# A nanobody against an actinomycete PqqD family protein

## The starting design and how it sat

The starting design was a 120-residue nanobody (VHH) directed at a PqqD family protein from Actinomycetes, whose sequence here may be a single domain. All structures and binding outcomes below were predicted by computation, and none was measured in an experiment.

Target sequence: MATRPDHDLTAQVRPDGYLELYSPRTGRRHRCGPRGTTMWLALQRSDWQPELAADEIAAHLGVDPHSIRCDIHAWLVHFREAGE

Starting nanobody: QLQLQESGPGLVKPSETLSLTCTVSGGSISSIGIAWSWIRQPPGKGLEWIGHIISTKLTFYNPSLKNRVTISVDTSKNQFSLKLSSVTAADTAVYYCARLDMLGPDDDSRGQGTLVTVSS

Predicted complex (target, then binder):
């Protein structure tokens, strides 16, 4: 099961900090708030390794990594659905 | 009650570095789960997200600005700061610092704002 969104999916952080996702196959656009933007950028930074991204964020937030791992996987589902 | 206050020079010359500080009162800069943010509003335009810092060192910047932005924290003063390098007239804006709760709802606080004009 691929963890990475479809590479045809276009992603752009807009000036207001929202993440805009565009699928050229479906013509659909999705906007994600600042927390979604943060998750996207952290995933990019970790080369789409969700456990590495989640653990880094959790360490700096001072929270249990399990909760951030759950969150980042939920965001990954959302990002994949935007591409479908 | 949590309050955020921006401070810094209101006038910056082109090509120089814009430098602002946000003082946090009524709460700790080290609060668990918080990202400390800078946003701006150029005249006649919408809000623009500059970036945020989690804790003292994990930063996320708007990719359109990231090569020019540095955000840092001074925990001893309960402050976080923005440096924006190589400014032009396009960087003239009202600058706000803000608190983003990464664990809670999206309804977060920001300061009153400070106008920074980039002019010769």

Residues are numbered sequentially along each chain, without an antibody scheme.

The nanobody's CDR2 lay across the target's helices. Its Ile54 rested on target His60 and Leu61, Ser55 on His60, and Leu58 on Glu56, Ile57 and His60. Binder Phe60 covered target Thr38, Leu41, Ala42 and Arg45. Binder His52 hydrogen-bonded to target Thr38, and the backbone of binder Thr59 to target Arg45.

In CDR1, Gly33 shared a backbone hydrogen bond with target Leu61. CDR3 gathered around target Arg35 through Met102, the Gly104 backbone and a salt bridge from Asp106. Framework residues Glu48, Trp49, Asn62 and Pro63 met the target stretch from Val13 to Gly17, with Trp49 also reaching target Thr37 and Leu41.

Each step made one mutation in the binder and was compared with the baseline, the best design up to that point.

## The CDR2 tip and CDR1

In step 1, changing threonine 56 to glycine seemed to do nothing to predicted binding. Neither residue held a steady contact with the target, although binder Leu58 lost its contact with target Ile57. The threonine side chain appeared to contribute little, and the baseline stayed as it was.

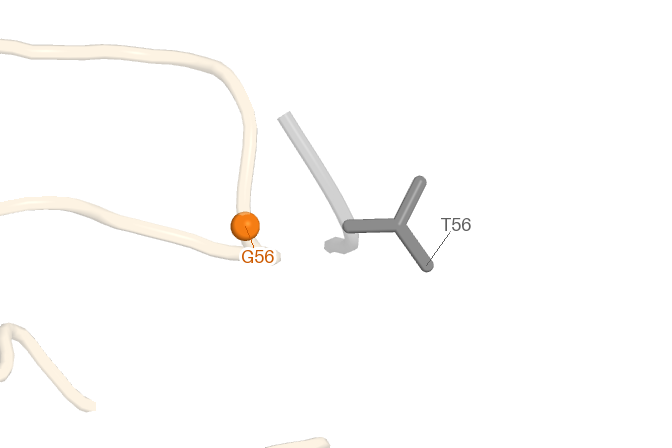
Threonine 56 to glycine, with the old side chain in gray and the new residue in orange; target residues, blue in the close-ups, are too distant to appear here. Dashes in these pictures mark polar contacts in a single prediction; the description keeps to bonds found in a majority of the models.

The computed verdict on step 2, isoleucine 32 to tryptophan, was reduced binding. In CDR1, Ile32 had only grazed target Leu61, Gly62 and Val63, where a helix runs into a loop. The variant could not be placed reliably, so poor accommodation of the large ring is only a possible explanation.

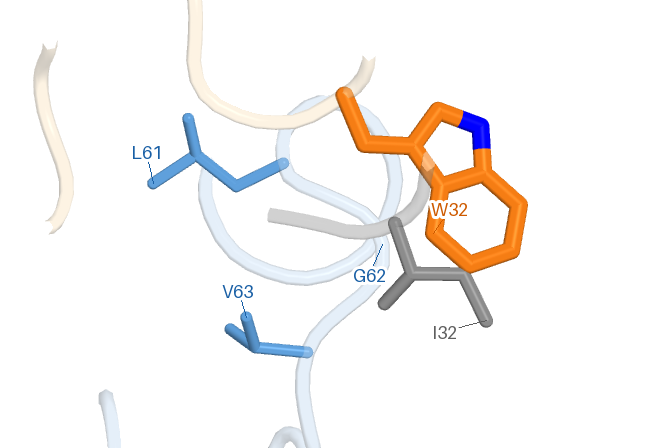
Isoleucine 32 to tryptophan, beside target Leu61, Gly62 and Val63.

Mutating glycine 33 to aspartate in step 3 was predicted to reduce affinity. Gly33 had bonded backbone to backbone with target Leu61, and no dependable arrangement emerged for the aspartate. Such a close approach of main chains may leave little room for a side chain, particularly a charged one.

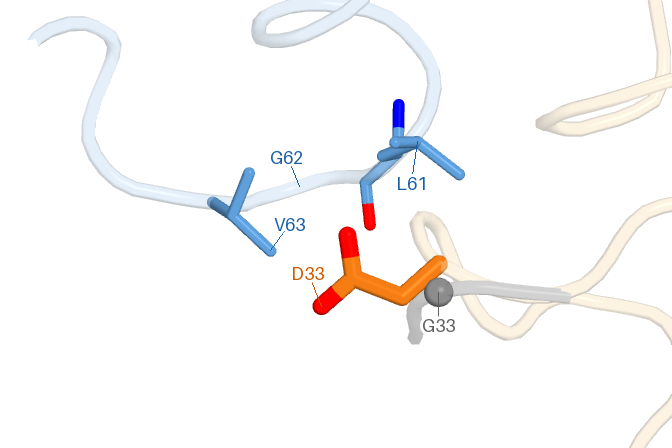
Glycine 33 to aspartate, laid onto the earlier design's pose near target Leu61, Gly62 and Val63.

## CDR3 against the helices

Step 4 set methionine 102 to glutamine against the baseline, and the variant was modelled to bind far more weakly. Met102 had lain against target Arg35, Thr38 and Leu61, while the variant's position was uncertain. Glutamine has a similar length but ends in a polar amide, which suggests that methionine's nonpolar character mattered.

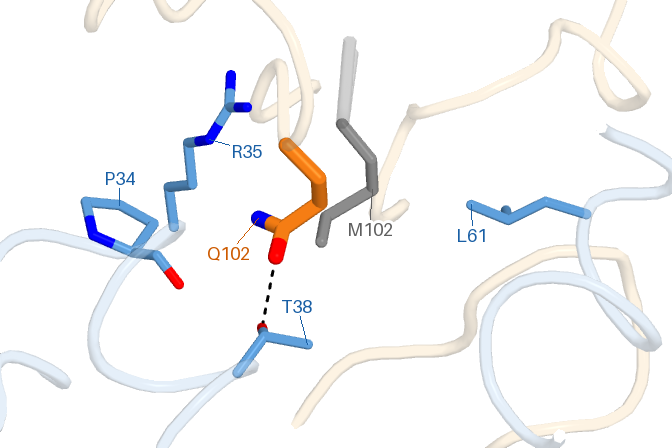
Methionine 102 to glutamine, with target Pro34, Arg35, Thr38 and Leu61.

Following step 5, methionine 102 to isoleucine, predicted binding was reduced. No trustworthy structure showed whether the contacts with target Arg35, Thr38 and Leu61 survived. Isoleucine is nonpolar but shorter and branched near the backbone, so the site probably rewarded reach and flexibility as well. Met102 stayed.

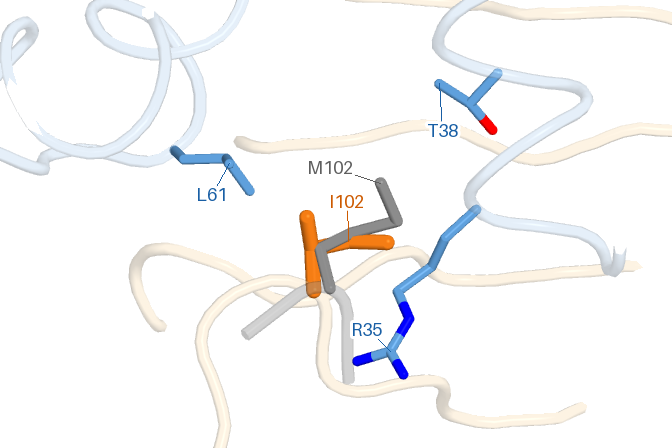
Methionine 102 to isoleucine, laid onto the earlier design's pose with target Arg35, Thr38 and Leu61.

## The CDR2 face

Changing serine 55 to glutamine in step 6 seemed to hurt modelled binding. The small serine had sat against target His60, and the variant found no convincing fit. A longer side chain may have crowded that spot.

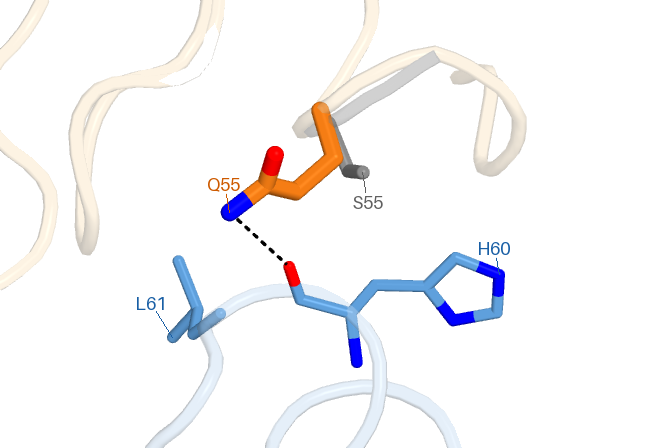
Serine 55 to glutamine, next to target His60 and Leu61.

For step 7, leucine 58 to alanine, the predicted verdict was greatly reduced binding. Leu58 had spanned target Glu56, Ile57 and His60, whereas the alanine variant had no reliable placement. A methyl group presumably covered too little of that helix.

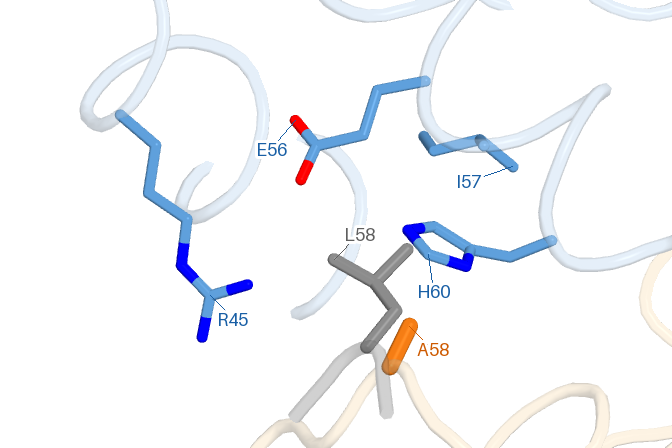
Leucine 58 to alanine, with target Arg45, Glu56, Ile57 and His60.

Incorporating the step 8 mutation, phenylalanine 60 to asparagine, was expected to lower affinity. The ring had covered target Thr38, Leu41, Ala42 and Arg45, and the new contacts could not be established. A short polar amide was probably a poor match for the nonpolar surface those residues offer.

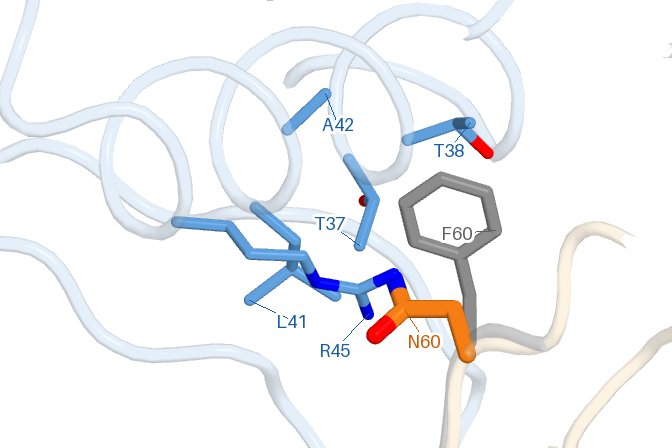
Phenylalanine 60 to asparagine, laid onto the earlier design's pose with target Thr37, Thr38, Leu41, Ala42 and Arg45.

In step 9, leucine 58 to tryptophan, variant and baseline were predicted to bind about equally. Tryptophan kept the contacts with target Glu56, Ile57 and His60, reached Ala42 and hydrogen-bonded to Glu56. Binder Ser55 also gained a hydrogen bond to the target His60 backbone. These additions brought no clear advantage, for reasons the contacts did not reveal, and Leu58 was retained.

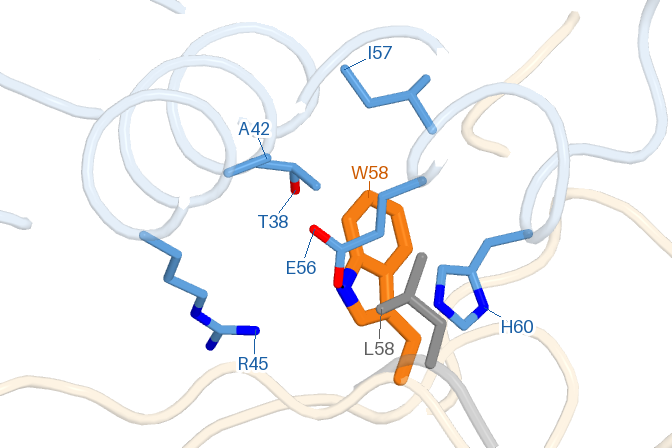
Leucine 58 to tryptophan, among target Thr38, Ala42, Arg45, Glu56, Ile57 and His60.

Following step 10, isoleucine 54 to leucine, predicted binding was greatly enhanced. Ile54 had touched target His60 and Leu61. Leu54 rested on Leu61 alone, while Leu103 in CDR3 gained a contact with target Val63. Leucine has the same size as isoleucine but branches one carbon farther from the backbone, which may have let the binder's loops settle better around the end of the helix. Leu54 was carried forward in the new baseline.

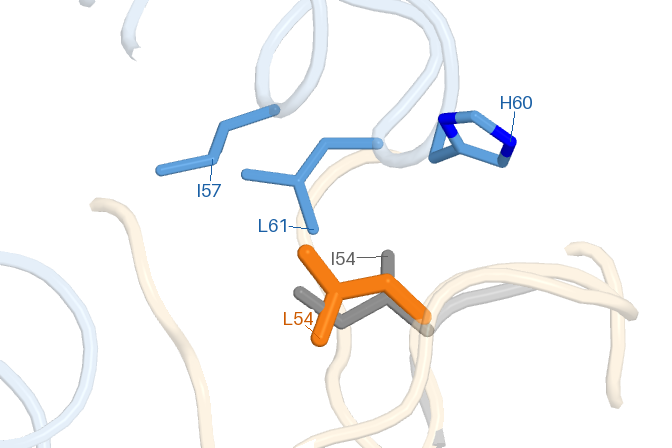
Isoleucine 54 to leucine, with target Ile57, His60 and Leu61.

In step 11, changing phenylalanine 60 to glutamate seemed to hurt predicted binding badly. The ring that had met target Thr38, Leu41, Ala42 and Arg45 was gone, and the complex became uncertain. Glutamate could in principle pair with Arg45, but the cost of placing a charge against the nonpolar part of the patch probably dominated.

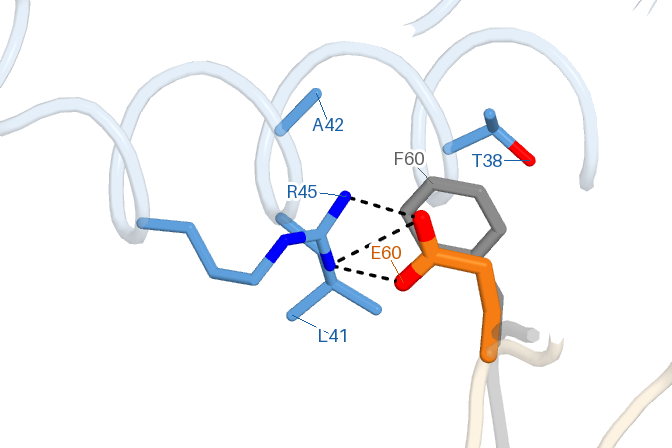
Phenylalanine 60 to glutamate, facing target Thr38, Leu41, Ala42 and Arg45.

The modelled verdict on step 12, leucine 58 to glutamine, was much weaker binding. Leucine had lain along target Glu56, Ile57 and His60, and glutamine yielded no credible bound structure. Taken with alanine and tryptophan, this suggested a need for substantial nonpolar surface at this position.

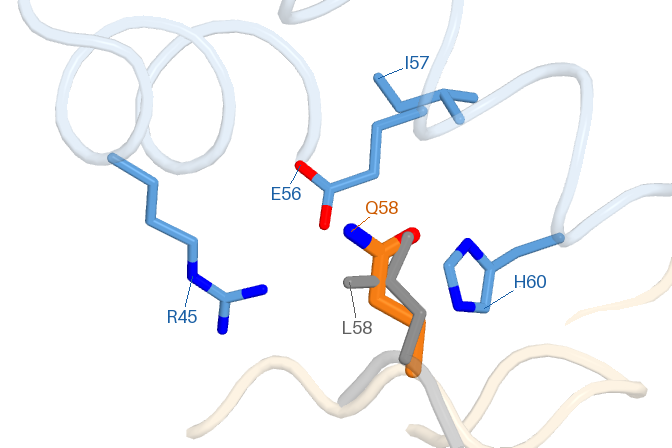
Leucine 58 to glutamine, near target Arg45, Glu56, Ile57 and His60.

Mutating phenylalanine 60 to tryptophan in step 13 was predicted to reduce affinity sharply. The larger ring kept target Thr38 and Leu41 but lost Ala42 and Arg45. Elsewhere, binder Leu54 gained contact with target His60, and binder Thr56 hydrogen-bonded to that histidine's side chain and backbone. Binder Ser55, however, came off target His60, and binder Leu58 off target Ile57. The indole apparently shifted CDR2 into a poorer fit despite the new bonds.

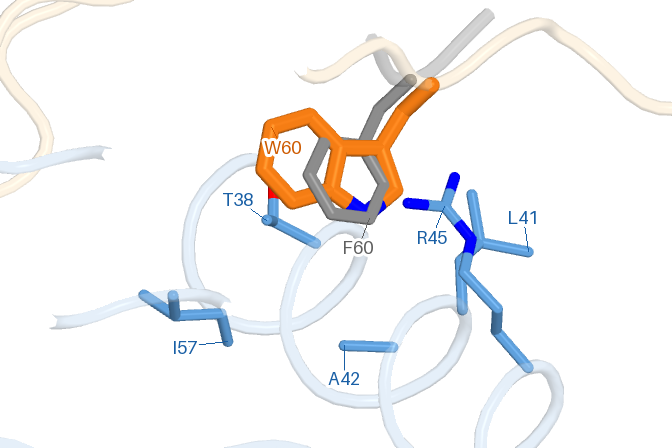
Phenylalanine 60 to tryptophan, with target Thr38, Leu41, Ala42, Arg45 and Ile57.

Step 14 compared phenylalanine 60 to methionine with the baseline, and the variant was computed to bind far more weakly. Its placement was too doubtful to show what remained of the contacts with target Thr38, Leu41, Ala42 and Arg45. Since methionine is also nonpolar, the patch seemed to favor the particular size and flat shape of a phenyl ring. Phe60 stayed.

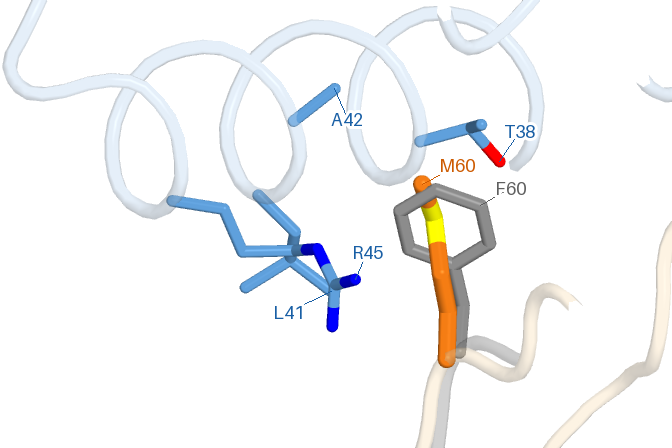
Phenylalanine 60 to methionine, beside target Thr38, Leu41, Ala42 and Arg45.

After step 15, leucine 54 to tryptophan, predicted binding was greatly reduced. Leu54 had fitted against target Leu61, but the variant could not be positioned with confidence. A site that distinguished leucine from isoleucine was probably too confined for an indole, and Leu54 remained.

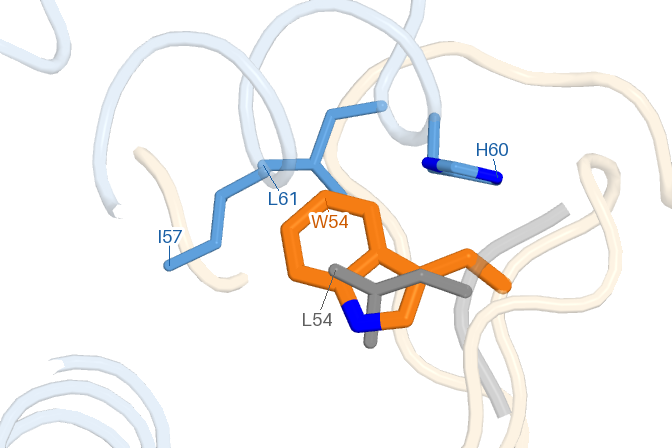
Leucine 54 to tryptophan, laid onto the earlier design's pose with target Ile57, His60 and Leu61.

## The target's Glu56 to Leu61 stretch and adjoining loop

In step 16, changing isoleucine 32 to arginine seemed to help predicted binding. Where isoleucine had merely brushed target Leu61, Gly62 and Val63, arginine hydrogen-bonded to the Gly62 backbone. Helix ends often expose carbonyl groups, and a long, flexible donor may reach them more easily than a rigid tryptophan can. Arg32 joined Leu54 in the baseline.

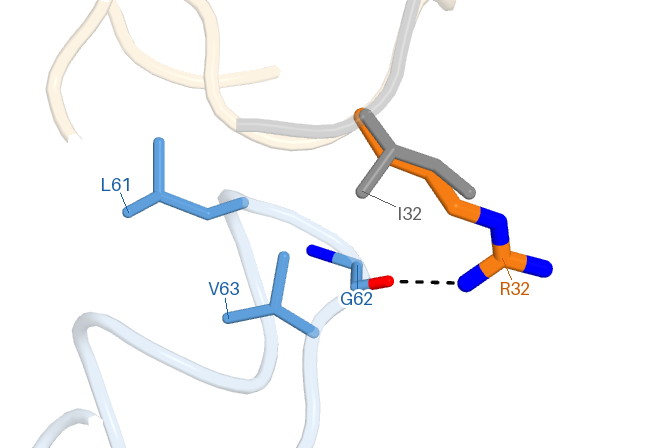
Isoleucine 32 to arginine, with target Leu61, Gly62 and Val63.

The predicted verdict on step 17, leucine 58 to phenylalanine, was reduced binding. The ring kept target His60 and reached Arg45, but gave up Glu56 and Ile57, and binder Thr59 lost its backbone bond to target Arg45. The framework contacts changed too. Binder Trp49 traded target Val13 for Pro34 and moved its backbone bond from target Pro15 to Asp16, which binder Glu48 now also touched. Size alone was an unlikely cause, since tryptophan had been tolerated on an earlier baseline. Keeping hold of target Glu56 and Ile57, as tryptophan had, may have mattered more. Leu58 was kept.

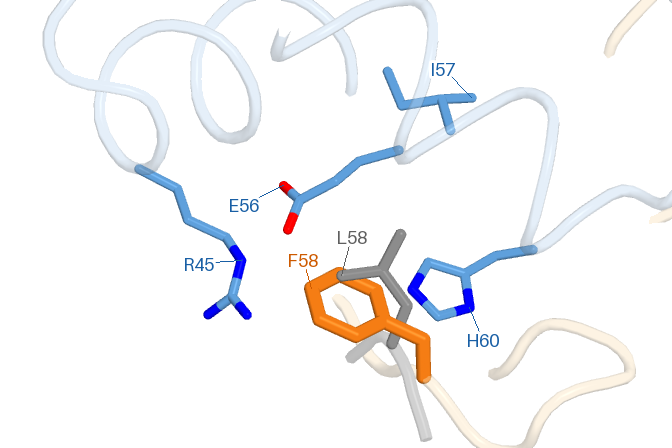
Leucine 58 to phenylalanine, alongside target Arg45, Glu56, Ile57 and His60.

## The interface as a whole

The best design carried two mutations, isoleucine 54 to leucine and isoleucine 32 to arginine. It was predicted to bind far better than the start, with moderate confidence in its modelled interface.

Final nanobody: QLQLQESGPGLVKPSETLSLTCTVSGGSISSRGIAWSWIRQPPGKGLEWIGHILSTKLTFYNPSLKNRVTISVDTSKNQFSLKLSSVTAADTAVYYCARLDMLGPDDDSRGQGTLVTVSS

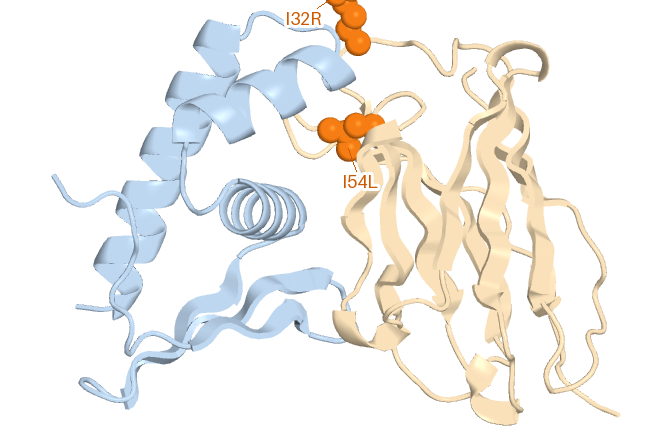
The final complex, with the target in pale blue, the binder in pale orange and the side chains that differ from the start as orange spheres.

Most starting contacts persisted. In CDR3, however, the Asp106 salt bridge no longer appeared, and target Arg35 was hydrogen-bonded by the backbones of binder Asp101 and Gly104. The framework contacts, His52 and Thr59 also remained part of the binder's interface, but no mutation tested them.

The predictions favored closely fitted nonpolar side chains against this target's helices. That meant leucine at binder position 54 against target Leu61, phenylalanine at 60 over target Thr38, Leu41, Ala42 and Arg45, and methionine at 102 reaching target Arg35, Thr38 and Leu61. At binder position 58, leucine or tryptophan served along target Glu56, Ile57 and His60. Around this core, the predictions preferred a binder with small residues at 33 and 55 and an arginine at 32 able to reach the target's Gly62 backbone, while the side chain at 56 appeared dispensable.

They disfavored polar replacements at binder positions 58, 60 and 102, alanine at 58, and tryptophan at 32, 54 or 60. Even nonpolar substitutes, namely phenylalanine at 58, methionine at 60 and isoleucine at 102, weakened predicted binding, so side-chain shape appeared to matter along with hydrophobicity.